Engineer: A tryptophan on a target strand sits at the heart of this site. The target is small ribosomal subunit protein uS11 from Thermosipho melanesiensis: MAKKTRRVVKRKKKIAVDHGVVHIKSSYNNTIITLTDPDGKVITWGSGGTAGFQGTRKGTPYAAQLAADQVAKEAVKLGIKKVDILVKGPGSGREAAIRTFQAAGLEIGTIKDVTPIPFNGCRPKKKRV

The starting minibinder is: PIDRVEIVDEEDEVIMRVFVNGELVMIFRYDKEEGLIFAKGEAYGYTMEEVEEIYEEGLRRFKNWLRSQ

A model of the two together, with the target as the first chain:
């Protein structure tokens, strides 16, 4: 009898959910991609970017694409069928990541840009009411 | 906070494993040819804010280590 591997916890999908939320946070040099359930619990994540001392701007979209591909493939393996995408930040990798999720066989629900807009430019003043 | 890191410098890449509370939580990889850094999670049960905090600190340490080489 092959003992079931009860000692090494084979974590099944953390929840039986087929709808996830992809959070893409991009900066100038890197993009972090976090897959959560609808309640915001992290399922998996990945990131890609440049080291900032040898890389080129060309590499950042490519690295974001590879990171998104990793996350998307893991989402599919976990049984997720549909995702909403929330995008935050000004980085160049966000479009590449979005396209990668669209290509991965996941149904894409909404895509929203949730970047905070603190001042409409370089104004140091904050409005208070 | 990060408990410790393990770094392995190989021919084509550098790997940094990040441990929190004795568990492996993140793996960073530097591709020497392309100059790219990747990271992925290994432990589950963290919030998105916790993952981002650990990631930012890990990334900072990894970049510093790479620069010192």
């Amino acid at each position: 009898m092959a003992k079931k591997t009860r000692r090494v916890v084979k974590r099944k999908k953390k929840i039986a959910v087929d709808h996830g939320v992809v959070h893409i946070k991009s900066s100038y040099n890197n993009t972090i991609i976090t897959l959560t359930d609808p309640d915001g619990k992290v399922i998996t994540w990945g990131s890609g970017g440049t080291a900032g001392f040898q890389g080129t701007r060309k590499g950042t979209p490519y690295a974001a694409q590879l990171a998104a591909d990793q996350v998307a493939k893991e989402a599919v393996k976990l049984g997720i069928k549909k995702v909403d995408i929330l995008v935050k930040g000004p980085g160049s990798g966000r479009e590449a990541a979005i396209r990668t999720f669209q290509a991965a066989g996941l149904e894409i629900g909404t895509i929203k840009d949730v970047t905070p807009i603190p001042f409409n430019g370089c104004r140091p003043k904050k409005k208070r009411v | 906070p990060i408990d410790r890191v393990e770094i392995v410098d190989e021919e084509d890449e550098v790997i940094m494993r990040v441990f929190v509370n004795g568990e492996l939580v993140m793996i960073f990889r530097y591709d020497k040819e392309e100059g790219l850094i990747f990271a992925k999670g290994e432990a589950y049960g963290y919030t998105m804010e916790e993952v981002e905090e650990i990631y930012e600190e890990g990334l900072r340490r990894f970049k510093n280590w790479l620069r010192s080489q």

How do they meet?

Analyst: Binder strand 4 pairs with the target's backbone at S47, G49 and A51, with helix 1 lying alongside. The tryptophan, target W45, touches binder M26, A39, V51 and Y55. All structures and outcomes here are computed, not measured.

Engineer: With that as the baseline, could Y44→E boost the binder's affinity?

Analyst: No, predicted binding stays level. The loop tyrosine only grazes target I43. Glutamate forms a salt bridge with target K12, perhaps too exposed to water to add much.

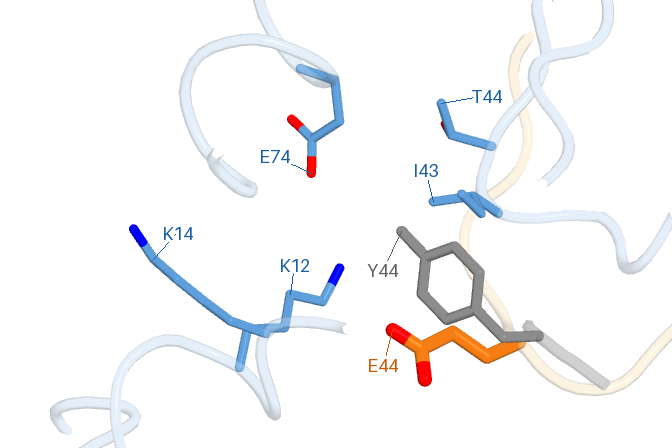
Y44→E, with the old side chain gray, the new one orange, and target residues including K12 and I43 blue. In every panel, a dashed line is a polar contact in that particular model; the text follows the consensus of the predictions, so the two can differ.

Engineer: Rank L36→H against the baseline: which binds more strongly?

Analyst: Neither; they are predicted to be equivalent. On strand 4, histidine keeps leucine's contacts with target G59, Y62 and A63 and loses T50. Its ring apparently covers enough of the same patch.

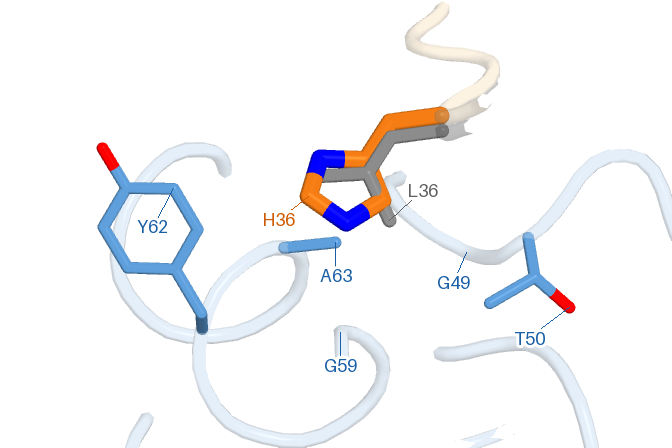
L36→H beside target T50, G59, Y62 and A63.

Engineer: Would you keep Y55→H or drop it?

Analyst: Keep it; predicted binding improves, making this the baseline. On helix 1, histidine preserves the packing against target I32, W45 and S47 and the hydrogen bond to S47. Tyrosine's bond to target N30 goes, and binder L59 settles against N30. The smaller ring may let the helix sit better.

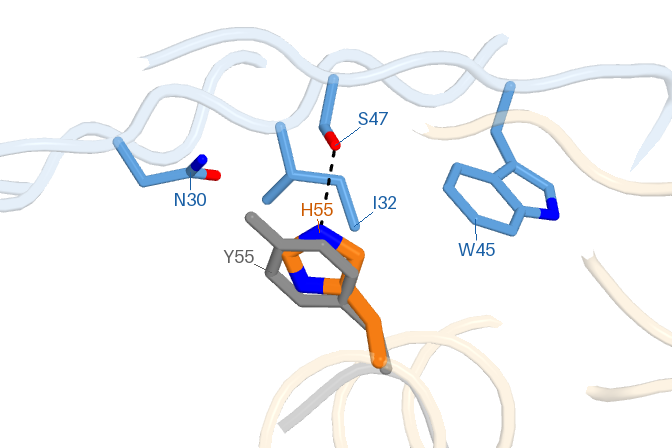
Y55→H among target N30, I32, W45 and S47.

Engineer: Say whether E11→K + G41→L + Y44→S + H55→Y raises binding.

Analyst: It doesn't; computed binding is flat. Tyrosine regains its bond to target N30 as binder L59 loses that contact. Where glycine only brushed target W45, L41 packs against it and makes backbone hydrogen bonds to it and to target K12. S44 bonds to the backbone of target V9, while binder position 11 has no lasting contact. These gains may offset the return to tyrosine. The baseline stays.

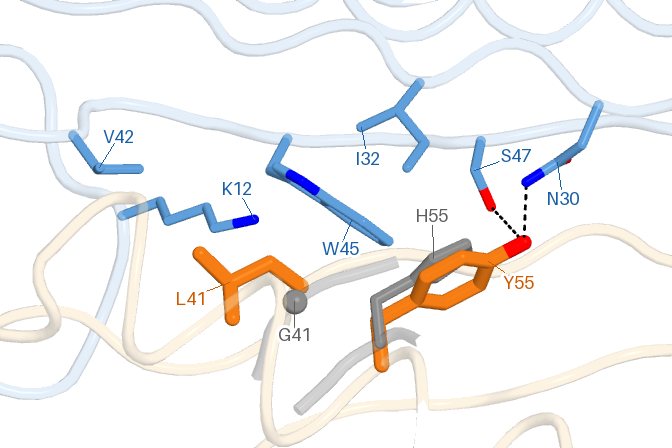
H55→Y and G41→L with target K12, N30, W45 and S47.

Engineer: Is Y30→V + E50→Q deleterious to binding?

Analyst: No, it is predicted to be neutral. Valine on strand 3 scarcely reaches target A51 and F53, where tyrosine rested, and binder position 50 engages nothing either way. Elsewhere, a salt bridge to target K58 appears and one to K25 goes. The ring seems dispensable here.

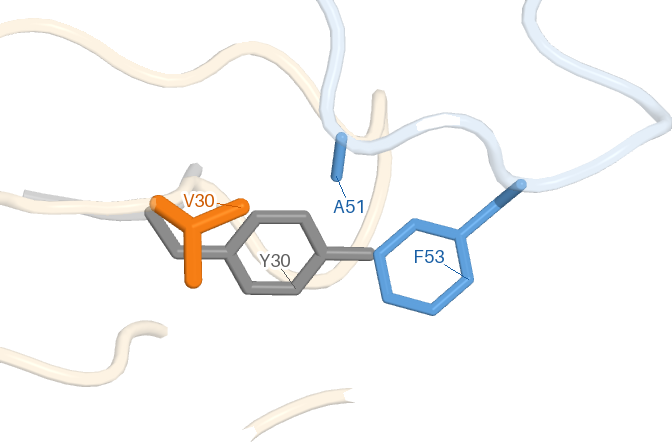
Y30→V next to target A51 and F53.

Engineer: Could E34→L + G35→Q boost affinity?

Analyst: No, binding is expected to stay level. Loop position 34, previously free, now leans on target Y62. Glutamine touches target T56 but gives up glycine's backbone pairing with A51, so gains and losses may cancel.

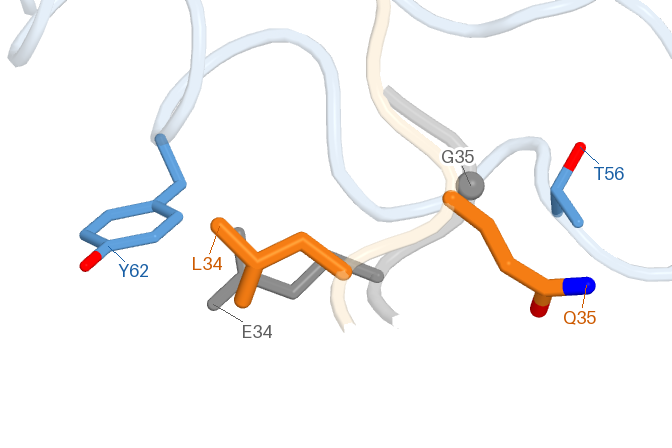
E34→L and G35→Q with target T56 and Y62.

Engineer: Which binds more strongly, Y44→E + M48→R or the baseline?

Analyst: The variant is predicted to be stronger and becomes the baseline. Arginine on helix 1 lies against target H23 and T34, as methionine did, and adds a hydrogen bond to H23. E44 has no stable contact. Binder K63 gains a bond to target N29, while binder E52 loses its bridge to target K25. Y44→E alone was neutral earlier, which hints at arginine, but this step doesn't separate them.

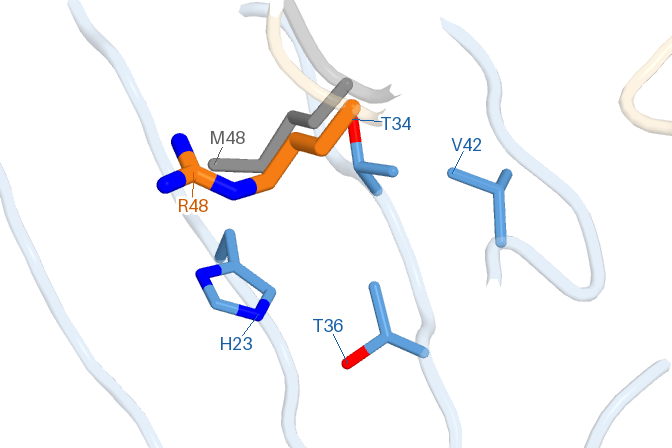
M48→R near target H23, T34, T36 and V42.

Engineer: Would you keep E52→R + L66→Y?

Analyst: Drop it; modelled binding suffers. Both are on helix 1. Tyrosine retains leucine's contact with target F53, but R52 presses a positive charge against target K25, which is plausibly unfavorable. Binder R48 also loses its bond to target H23, and binder G35 its pairing with target A51. Either replacement could be responsible.

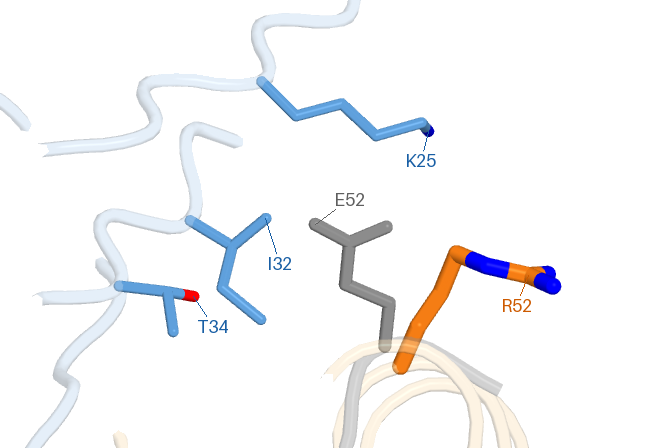
E52→R beside target K25, I32 and T34.

Engineer: Does E34→L alone raise binding?

Analyst: It doesn't; the prediction is flat. The loop exchanges a salt bridge with target K58 for hydrophobic contact with target Y62, apparently an even trade, so the baseline keeps glutamate.

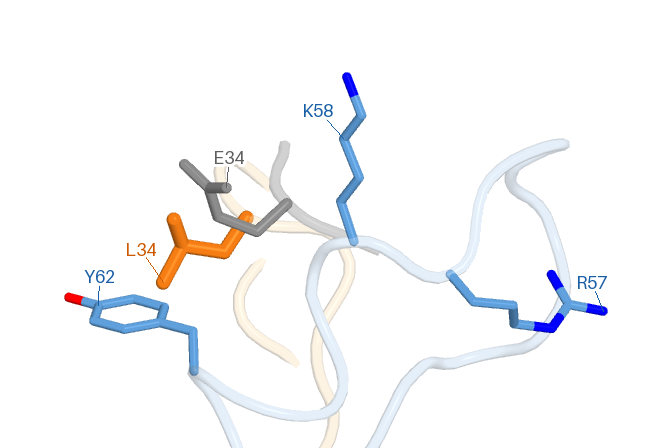
E34→L with target R57, K58 and Y62.

Engineer: Is G41→L + R48→M deleterious?

Analyst: No, its computed effect is neutral. Methionine loses the hydrogen bond to target H23 but extends its packing to T36 and V42, and leucine on strand 4 adds contact with target W45. Either the extra packing compensates or that bond matters little.

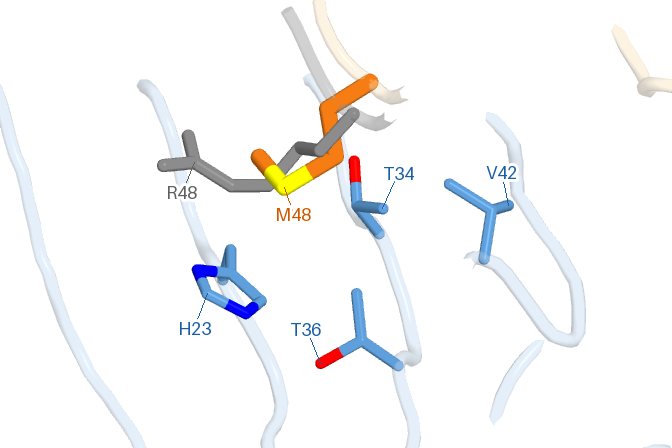
R48→M against target H23, T34, T36 and V42.

Engineer: Could V25→A + E34→L + E42→P + V51→I boost affinity?

Analyst: No, predicted binding falls sharply, and the baseline stands. The binder can't be placed reliably, so there are no new contacts to interpret. Proline is my suspect: it lacks a backbone NH and tends to disrupt strands, and binder E42 on strand 4 was bonding to target W45 through its backbone. That remains an inference, since other positions change too.

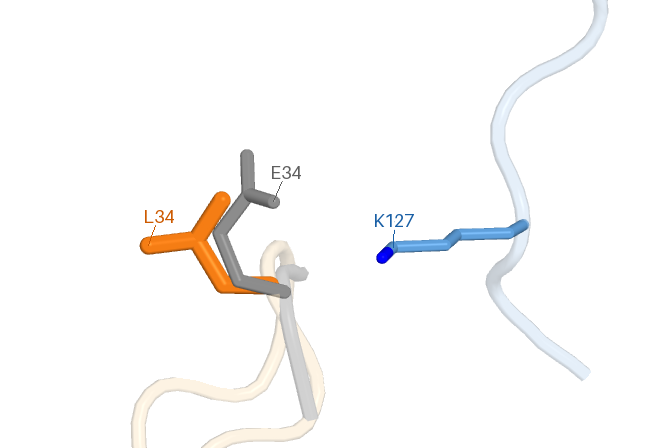
E34→L, with the old binder overlaid on the new pose and target K127 drawn.

Engineer: Rank E42→V + L59→D + K63→Q + R67→V against the baseline.

Analyst: They look equivalent in the prediction. V42 loses the backbone bond to target W45, and D59 only skims target N30, where leucine rested. Q63 trades lysine's bond to target N29 for bonds to the backbone of T50 and G52, while V67 still meets target F53. This end of helix 1 seems to accept alternative contacts.

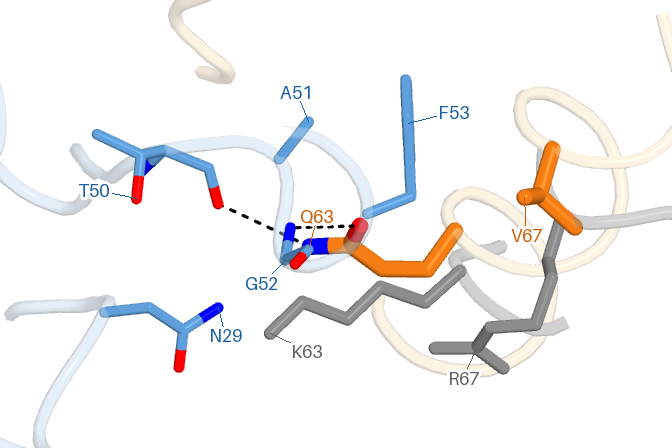
K63→Q and R67→V with target N29, T50, G52 and F53.

Engineer: Keep R48→F or drop it?

Analyst: Drop it; binding is predicted to suffer. Phenylalanine still touches target H23 and T34 but cannot supply the hydrogen bond, and binder L66 and R67 come off target F53. Methionine also lacked that bond and was tolerated alongside G41→L, so the rigid ring may be the problem, perhaps shifting the helix.

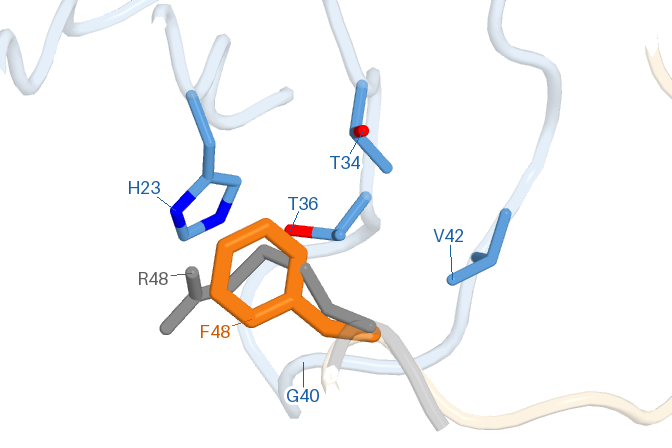
R48→F near target H23, T34, T36 and V42.

Engineer: Say whether L36→S + A39→V + E42→W + R48→Q raises binding.

Analyst: It doesn't; it greatly lowers predicted binding. Glutamine preserves arginine's contacts with target H23 and T34, which points suspicion toward strand 4. There, small polar S36 loses leucine's packing against target T50, Y62 and A63. V39 stays paired with target S47 but leaves W45, and W42 loses the backbone bond to target W45. No single loss can be blamed.

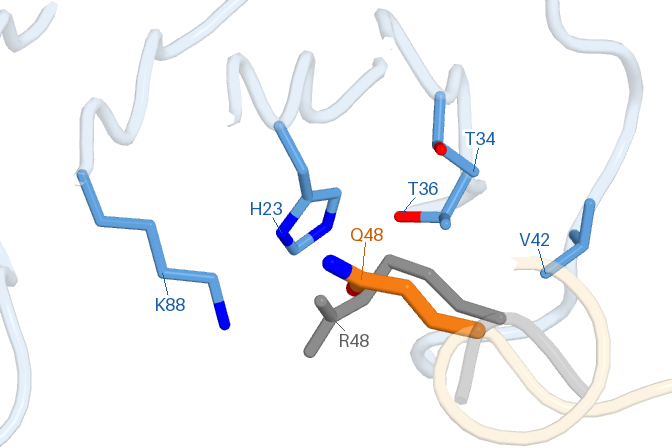
R48→Q with target H23, T34, V42 and K88.

Engineer: Is D12→Y + L24→F + E34→L + V51→I deleterious?

Analyst: No, it is predicted to be advantageous, and it becomes the baseline. Isoleucine on helix 1 keeps valine's contact with target W45 and also reaches V42, while binder E52 regains its bridge to target K25. L34 gives up the bridge to target K58, and neither binder position 12 nor 24 holds a contact before or after. Fuller hydrophobic packing by I51 is a plausible cause, though it isn't isolated.

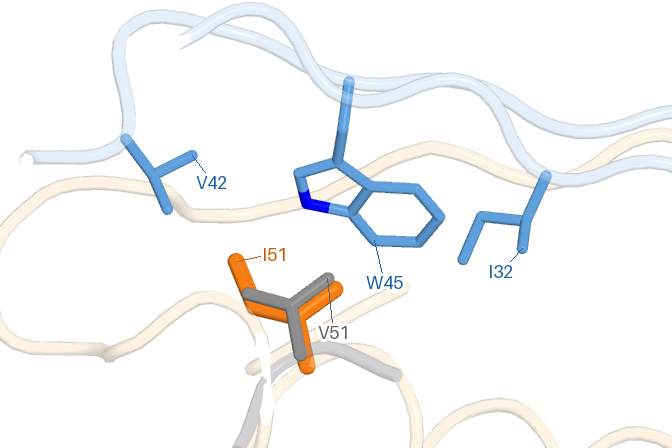
V51→I beside target I32, V42 and W45.

Engineer: Could F38→H + H55→L boost affinity?

Analyst: No, modelled binding drops steeply, so neither is kept. H38 on strand 4 still meets target A63 and L66 but loses G48, and it brings a polar ring to a nonpolar patch. L55 keeps target I32 and W45 but loses both packing and hydrogen bonding with S47. Either change, or both, could explain the fall.

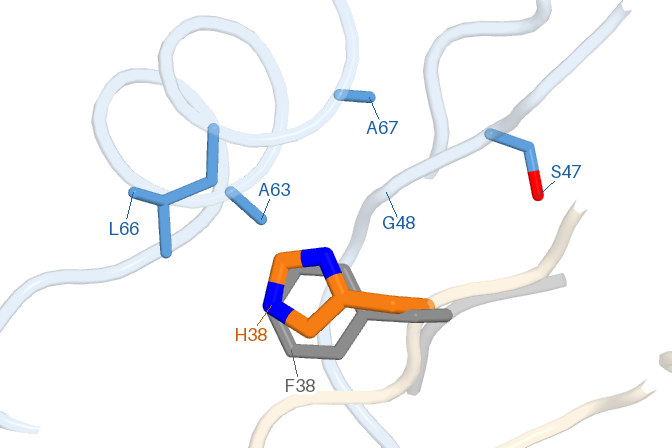
F38→H among target G48, A63 and L66.

Engineer: Rank R48→Q alone against the baseline.

Analyst: Neither is predicted to be stronger, so arginine stays. Glutamine rests on target H23 and T34, this time without the hydrogen bond. That suggests a flexible side chain that packs here matters more than the charge or the bond.

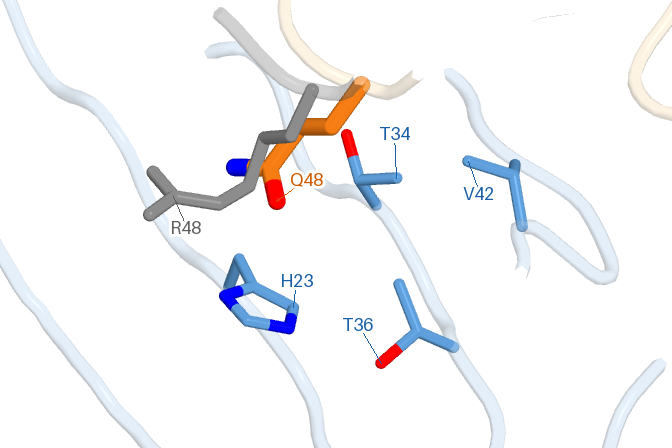
R48→Q against target H23, T34, T36 and V42.

Engineer: Which design comes out best overall?

Analyst: The one carrying D12→Y + L24→F + E34→L + Y44→E + M48→R + V51→I + Y55→H. It is predicted to bind far better than the start, with a confidently modelled interface: PIDRVEIVDEEYEVIMRVFVNGEFVMIFRYDKELGLIFAKGEAEGYTREEIEEIHEEGLRRFKNWLRSQ

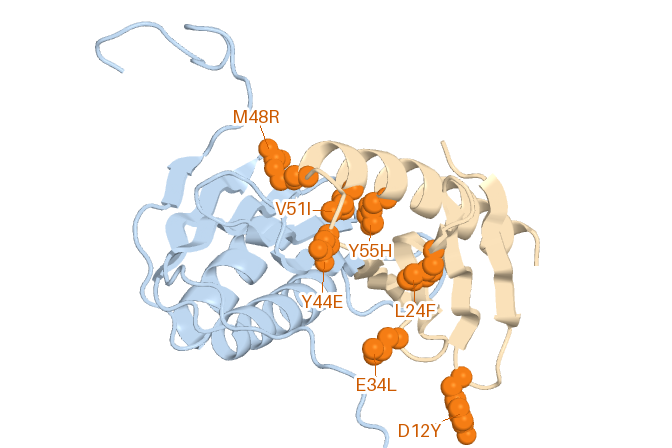
The final complex, with the target pale blue, the binder pale orange, and side chains that differ from the start as orange spheres.

Engineer: What does this target want from a binder?

Analyst: The predictions favor a strand whose backbone, at binder G35, I37 and A39, pairs with target A51, G49 and S47. Binder L36 and F38 cover the patch around target Y62, A63 and L66, with histidine also tolerated at 36. Binder M26, A39, I51 and H55 surround target W45.

On the binder's helix, they favor histidine at 55, a compact ring that both packs and hydrogen-bonds, an aliphatic side chain at 51, and a flexible one such as arginine or glutamine at 48. Extra loop contacts seem to add little.

They disfavor phenylalanine at 48. With less certainty, because these came in combinations, they also warn against serine at 36, histidine at 38, valine at 39, proline or tryptophan at 42, leucine at 55, and a positive charge at 52 facing target K25.